# A nanobody against a helix-turn-helix domain protein

The target is a helix-turn-helix domain protein from Pseudomonadota.

Target sequence: MSINIYFGRVVKQLRDTNRLSQEALAERADLNRTYLGEVERGVAIPSLATISKIATALNLPTSDLIARSERLLHDEKSRSELARVD

Starting nanobody, numbered sequentially along the chain: EVQLVESGGGQVETGGSLRLSCQASGSIFSPYLMAWFRQRPGKEREFVATIGSVLGTTTYGSSVKGRFTISRDNAKSTVYLQMNSLKPEDTAVYYCYAKYFSTKSWGQGTQVTVSS

This is the structural model for those sequences.
Amino acid sequence: MSINIYFGRVVKQLRDTNRLSQEALAERADLNRTYLGEVERGVAIPSLATISKIATALNLPTSDLIARSERLLHDEKSRSELARVD
Amino acid sequence: EVQLVESGGGQVETGGSLRLSCQASGSIFSPYLMAWFRQRPGKEREFVATIGSVLGTTTYGSSVKGRFTISRDNAKSTVYLQMNSLKPEDTAVYYCYAKYFSTKSWGQGTQVTVSS
């Protein structure tokens, strides 16, 4: 569940970097736009197939998208840990 | 494991500015969360600022927020700390810190002295 939130944030960041609207990315990935919005907010739990379609639409390997999501989860955990020491 | 070397420390008057640099080597820099800590005379090491590896999200210690800015340049394997409106209370040894999952690295520190 928590990884899905970070996955959604990574998708949004990459979409913004590519200057794509949710509608444009959803069209490229062959997904419903409302569903993509739910994925970006961490509400929907995408299948591996859905993750692959999103990665392809963003022009990167599926493994890269997943790895970015894992790094973000770890970054946020580490930031919270460091800030509590203060 | 990444090796970290700080630079840019020195003596500056109250109200002045300094920019610290931390050069990373020995490993790929980009996946590391980077941070600055400081140790003031007679005090424990304290958190100053951090910047994430994916979104570049920053967090600051309350005593430096609004005055200090952390940034990173992955192409140069470098993290910076821009310190403005310096106060005598900012006098400390400043340490660069890198984290990647369970791997943690510290620099040896650079002295910043703010005179009145």
């Amino acid at each position: 569940m928590s990884i899905n939130i970070y996955f959604g944030r990574v998708v949004k960041q990459l979409r913004d970097t590519n200057r794509l609207s949710q509608e444009a990315l959803a069209e490229r990935a062959d997904l419903n736009r409302t569903y993509l919005g739910e994925v970006e907010r961490g509400v929907a739990i995408p299948s591996l197939a859905t993750i692959s379609k999103i990665a392809t639409a963003l022009n990167l390997p599926t493994s890269d998208l997943i790895a970015r999501s894992e790094r973000l989860l770890h970054d946020e955990k580490s930031r919270s840990e460091l800030a509590r020491v203060d | 494991e990444v090796q970290l070397v700080e630079s840019g420390g020195g003596q500056v008057e109250t109200g002045g500015s300094l920019r610290l640099s931390c050069q990373a080597s020995g490993s790929i820099f980009s996946p590391y969360l980077m941070a600055w800590f400081r140790q003031r005379p007679g005090k424990e090491r304290e958190f100053v600022a951090t910047i994430g590896s994916v979104l570049g999200t920053t967090t600051y210690g309350s005593s430096v927020k609004g005055r200090f800015t952390i940034s990173r340049d992955n192409a140069k394997s470098t993290v910076y700390l821009q310190m403005n409106s310096l106060k005598p209370e900012d006098t400390a040894v400043y340490y660069c810190y890198a984290k990647y999952f369970s791997t943690k690295s510290w620099g040896q520190g650079t002295q910043v002295t703010v005179s009145s």

All structures here are computed, and every verdict on binding comes from a predicted interface score, not a measurement.

## The loops along the target's helices

The first candidate combines p.Leu55Asp in CDR2 with p.Phe101Met in CDR3. The binder's Leu55 rests against the target's Gln13 and Leu72, and its Phe101 against Glu70 and His74. The modelled interface deteriorates, and the starting design remains the template, the best design so far. No reliable binding geometry emerges. A charge beside the nonpolar Leu72 may be costly, but the two replacements cannot be separated.

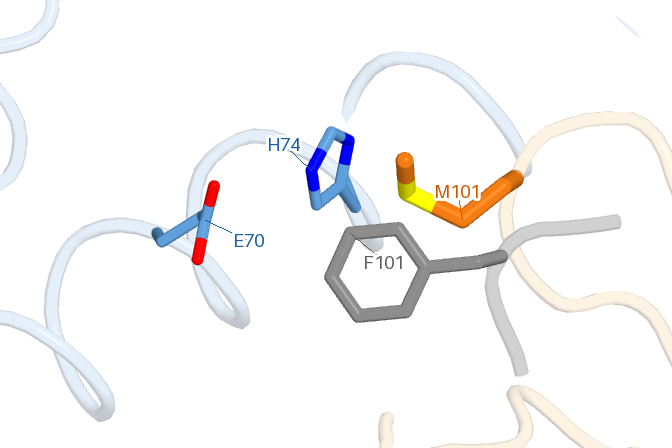
The p.Phe101Met site with target Glu70 and His74, showing the old side chain in gray, the new one in orange and target residues in blue. The close-ups each come from a single predicted structure, whose polar contacts are dashed; only those that persist from model to model count as bonds in the text.

Next come p.Pro31Leu in CDR1 and p.Val54Ile in CDR2. Both original residues touch the target's Arg71, and Val54 also meets Leu72 and hydrogen-bonds through its backbone to Asp75. The calculation disfavors the pair. The binder's placement becomes uncertain, perhaps because position 54 has little spare room.

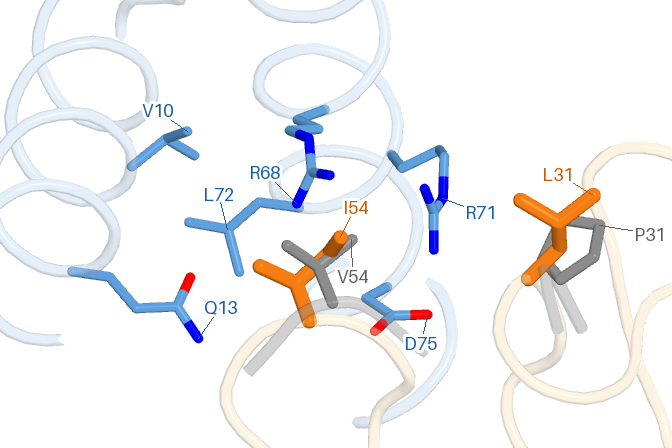
The p.Val54Ile and p.Pro31Leu sites with target Gln13, Arg71, Leu72 and Asp75.

Another candidate carries p.Leu33Val and p.Ser53Leu. Leu33, in CDR1, lies against the target's Asp75 and Arg79, while Ser53, in CDR2, bonds to Asp75 through both hydroxyl and backbone. This design is far inferior by the score. Its contacts are unresolved, but leucine cannot supply serine's side-chain hydrogen bond, and valine shortens the reach of position 33.

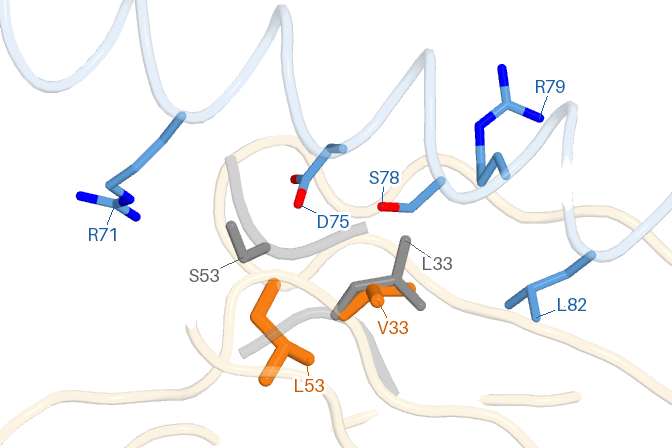
The p.Leu33Val and p.Ser53Leu variant laid onto the template's pose, near target Asp75 and Arg79.

With p.Ser53Arg and p.Tyr97Leu, the same serine changes along with a CDR3 tyrosine that contacts the target's Leu82. The combination is expected to reduce affinity, and the model finds no convincing fit. Arginine could pair with Asp75 in principle, but it is long and would sit near the target's positive Arg71.

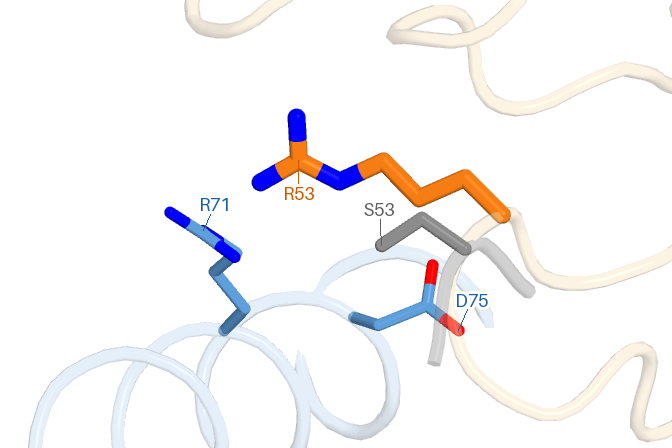
The p.Ser53Arg site with target Arg71 and Asp75.

On its own, p.Leu33Arg puts a charge where leucine meets Asp75 and Arg79. The result is inferior by the score. No salt bridge can be established from the uncertain structure, and repulsion from Arg79 may outweigh any attraction to Asp75.

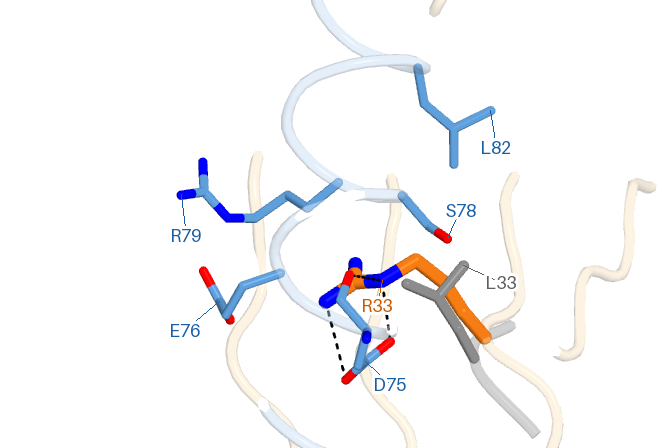
The p.Leu33Arg site with target Asp75, Ser78, Arg79 and Leu82.

## The surface facing Asp75, Arg79 and Leu82

The replacements p.Leu33Asn and p.Ala35Val alter that leucine and a nearby alanine that only grazes the target's Leu82. Here the modelled interface deteriorates sharply, with no dependable docking. Losing leucine's nonpolar surface is a plausible cause, though the pair does not isolate it.

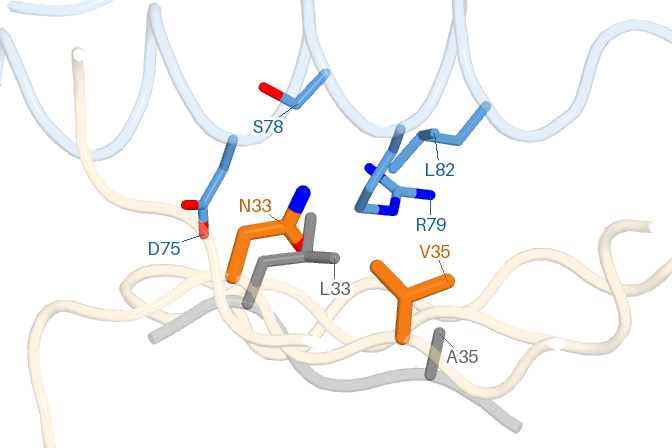
The p.Leu33Asn and p.Ala35Val sites with target Asp75, Arg79 and Leu82.

In CDR2, p.Thr50Val swaps a hydroxyl for a methyl group on a residue that leans against the target's Arg79. The modelled interface improves, and this candidate becomes the template. Val50 keeps Arg79 and also reaches Leu82, so the added nonpolar surface probably suits this patch. The target's Asp86 loses its contact with the binder's Phe47, but also its unfavorable closeness to the binder's Glu46.

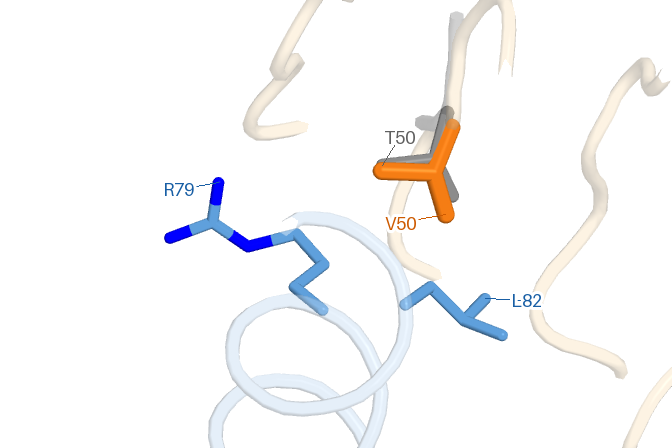
The p.Thr50Val site with target Arg79 and Leu82.

On this template, p.Ser53Gln lengthens the residue that bonds to Asp75 while keeping it polar. The calculation strongly disfavors it and cannot place the binder securely. Polarity alone seems insufficient, and serine's short reach probably matters.

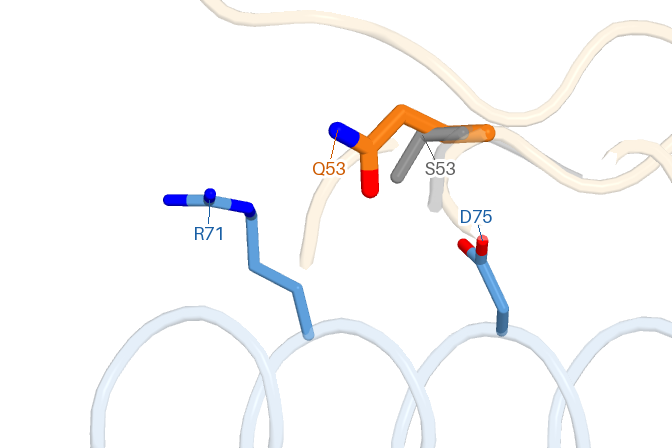
The p.Ser53Gln site with target Arg71 and Asp75.

The replacement p.Leu33Arg now comes alongside Val50, in a template where Leu33 contacts Asp75 but no longer Arg79. It is expected to reduce affinity greatly. The geometry is again unsettled, consistent with a poor site for a long cation.

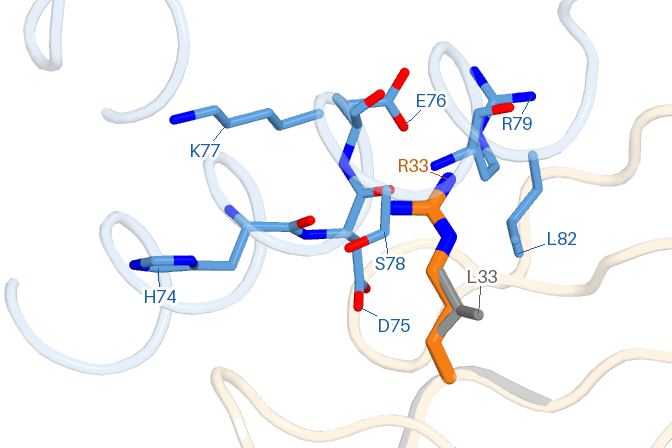
The p.Leu33Arg variant laid onto the template's pose, near target Asp75, Ser78 and Arg79.

With p.Ala35Lys, a long charged chain takes over from the methyl group at the fringe of Leu82. This candidate is much inferior by the score. No trustworthy contacts appear. Lysine would probably have to shed water and crowd into a nonpolar patch.

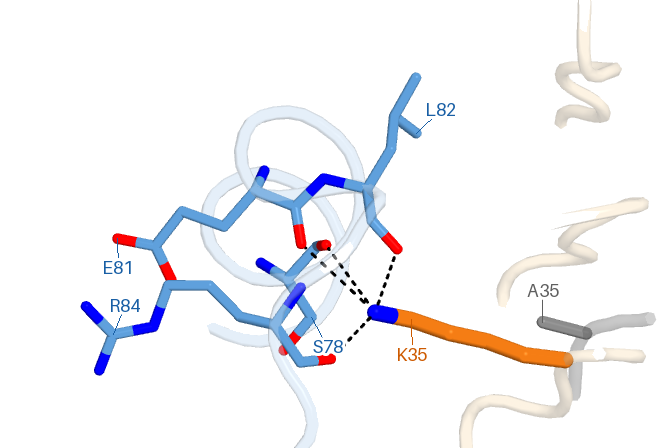
The p.Ala35Lys site with target Ser78, Glu81 and Leu82.

The pair p.Gly52Phe and p.Phe101Gly adds a ring in CDR2 and removes one in CDR3. Gly52 skims the target's Asp75 and Arg79, and Phe101 lies on Glu70 and His74. The modelled interface deteriorates badly, leaving the binder without a clear position. A ring at 52 may obstruct the loop's approach, although glycine at 101 could also loosen CDR3.

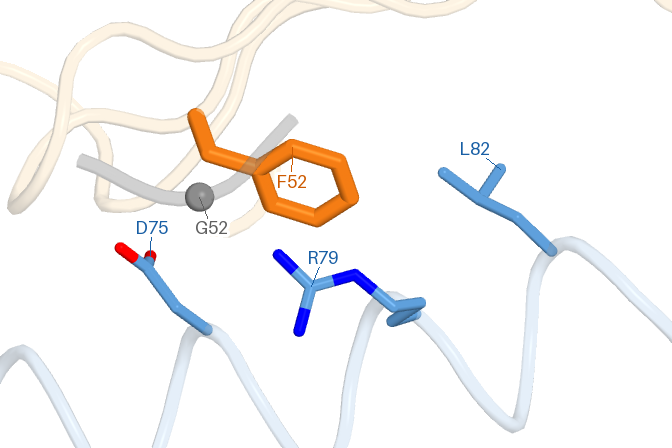
The p.Gly52Phe site with target Asp75, Arg79 and Leu82.

Then p.Val50Tyr enlarges the side chain that touches Arg79 and Leu82. The score is essentially unchanged, so the template keeps valine. Tyr50 stays against Arg79 and hydrogen-bonds to the backbone of Asp75, while the binder's Phe37 and Phe47 pick up Val85 and Asp86, respectively. However, its Thr57 and Thr59 lose hold of Arg79, and Glu46 approaches Asp86 again. The gains and losses appear to cancel.

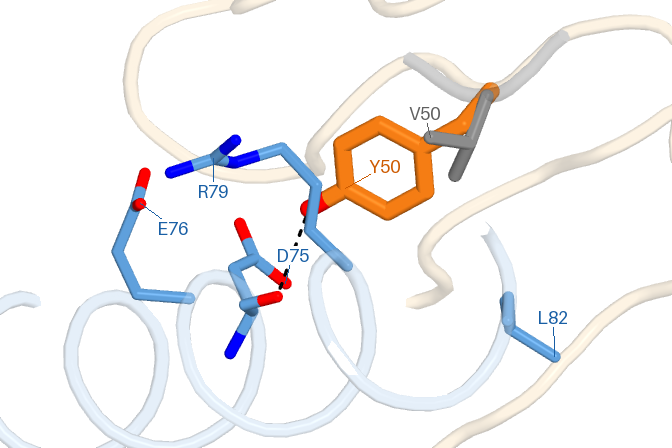
The p.Val50Tyr site with target Asp75, Arg79 and Leu82.

In p.Leu33Lys with p.Thr58Ile, the leucine on Asp75 changes together with a CDR2 threonine that scarcely reaches Arg79. The calculation disfavors this by a wide margin, and the complex is poorly defined. Lysine may share arginine's difficulty at 33, though Ile58 could contribute.

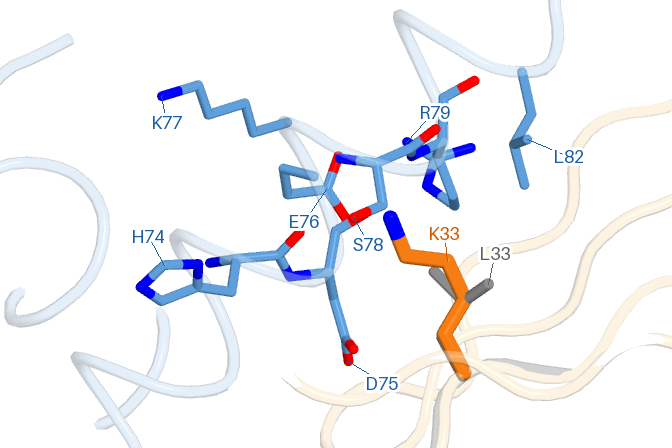
The p.Leu33Lys variant laid onto the template's pose, near target Asp75, Ser78 and Arg79.

## The tip of CDR2

The replacement p.Val54Trp puts the largest side chain where valine nestles against the target's Arg71 and Leu72, with its backbone bonded to Asp75. A large reduction in affinity is expected. No credible arrangement emerges, suggesting that the ring system does not fit.

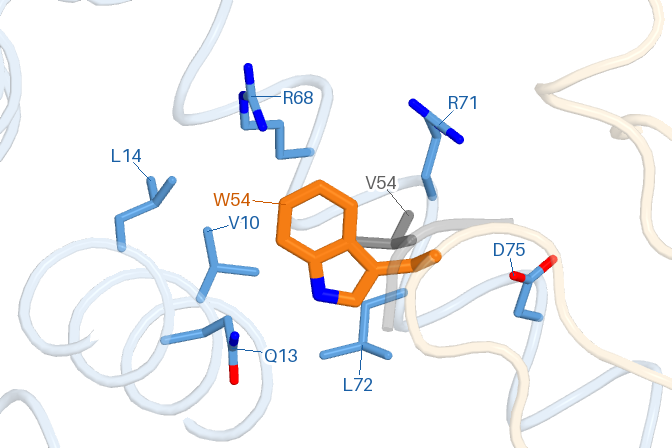
The p.Val54Trp site with target Val10, Gln13, Arg71, Leu72 and Asp75.

Conversely, p.Val54Ala trims the same valine to a methyl group. The modelled interface deteriorates steeply. Yet Ala54 retains Arg71, Leu72 and the backbone bond to Asp75, so the contacts do not explain the drop. Alanine may simply fill the space less well.

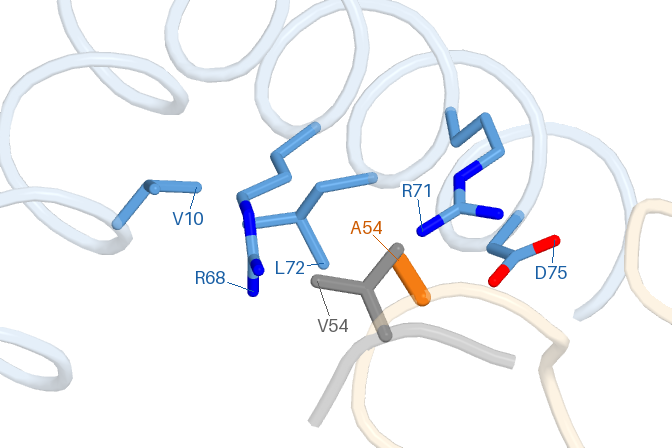
The p.Val54Ala site with target Val10, Arg71, Leu72 and Asp75.

Together, p.Gly52Pro and p.Ser53Thr alter the glycine skirting Asp75 and Arg79 and the serine bonded to Asp75. The candidate is far inferior by the score, and its docking is uncertain. Threonine keeps a hydroxyl, but its branching or proline's rigidity could distort the loop.

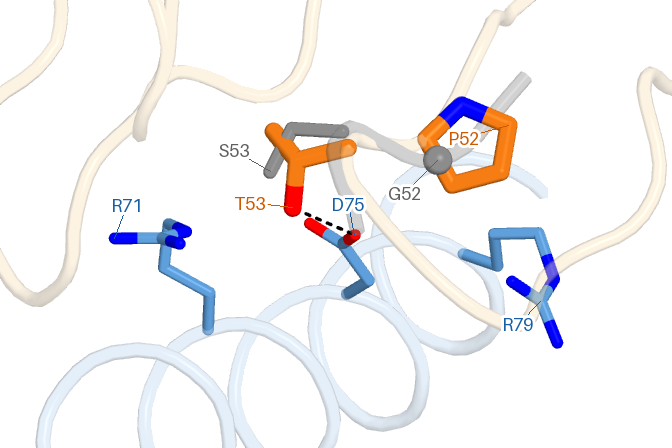
The p.Ser53Thr and p.Gly52Pro sites with target Arg71, Asp75 and Arg79.

## The stretch from Arg71 to Leu82

Two earlier replacements meet in p.Pro31Leu and p.Ala35Val, changing the proline against Arg71 and the alanine at the edge of Leu82. The calculation favors this pair, which joins Val50 in the template. Leu31 keeps the Arg71 contact, Val35 settles against Leu82, and Ser53 gains a hydrogen bond to Arg71. The binder gives up contacts from Phe47 to Ala83 and from Tyr97 to Leu82, plus Lys99's salt bridge to Glu81. Closer nonpolar packing may outweigh these losses, but neither replacement earns the credit alone. Both previously appeared in inferior candidates, so their partners or the older template may have been responsible.

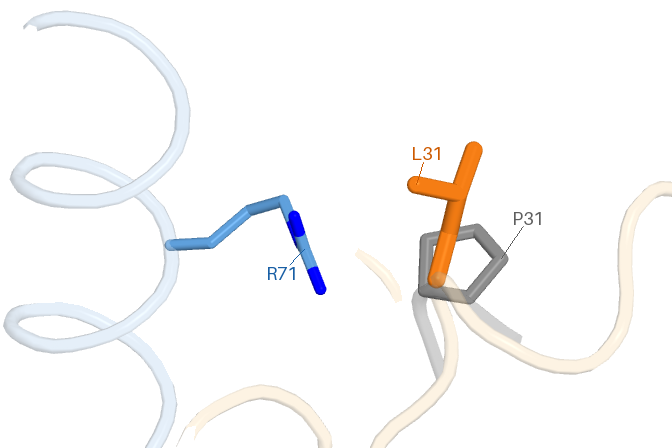
The p.Pro31Leu site with target Arg71.

With Leu31 and Val35 in place, p.Leu33Arg again changes the leucine resting on Asp75. The modelled interface deteriorates severely, and the binder has no settled orientation. The same direction across different templates suggests a mismatch at position 33 itself.

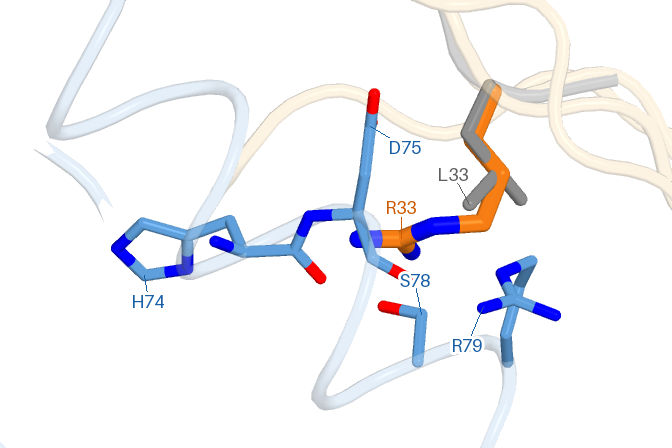
The p.Leu33Arg variant laid onto the template's pose, near target His74, Asp75 and Arg79.

The replacements p.Thr57Ala and p.Phe101Ala shrink a CDR2 threonine touching Arg79 and the CDR3 ring now lying across Glu70, Arg71 and His74. This is expected to enhance affinity, and both are carried forward. Ala57 still touches Arg79, Ala101 makes no persistent target contact, and the backbone of Thr58 gains a hydrogen bond to Arg79. A smaller residue at 57 may let that backbone come closer, but the individual effects are unknown.

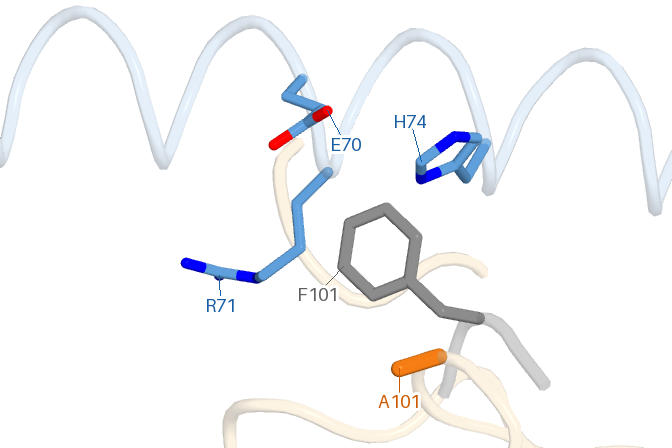
The p.Phe101Ala site with target Glu70, Arg71 and His74.

## What this target wants from a binder

The best design carries p.Pro31Leu, p.Ala35Val, p.Thr50Val, p.Thr57Ala and p.Phe101Ala. It is far superior to the start by the score, although its predicted interface is only moderately confident.

Final sequence: EVQLVESGGGQVETGGSLRLSCQASGSIFSLYLMVWFRQRPGKEREFVAVIGSVLGATTYGSSVKGRFTISRDNAKSTVYLQMNSLKPEDTAVYYCYAKYASTKSWGQGTQVTVSS

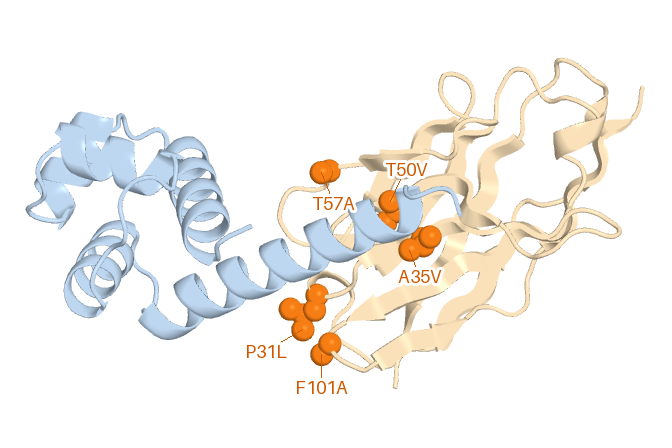
The whole final complex, with the target in pale blue, the binder in pale orange and side chains that differ from the start as orange spheres.

The predictions favor nonpolar cover for the target's Leu82, supplied by the binder's Val35, Phe37, Phe47 and Val50. Tyrosine does about as well as valine at 50. At the target's Asp75, they favor leucine at 33 and a compact hydroxyl at 53, where serine also bonds to Arg71.

Around the target's Arg71 and Leu72, the preferred side chains are aliphatic: Leu31, Val54 and Leu55. Position 54 appears especially sensitive to size. The target's Arg79 takes hydrogen bonds from Thr59 and the Thr58 backbone, with a small Ala57 alongside. In CDR3, Lys99 bonds to the target's Ser78 and Tyr100 rests on Arg71, while a ring at 101 appears dispensable.

The calculations argue against long positive side chains at 33 or 35, a longer residue at 53, and much larger or smaller residues at 54. Keeping Gly52 and Leu55 also looks prudent, though that evidence comes only from paired replacements.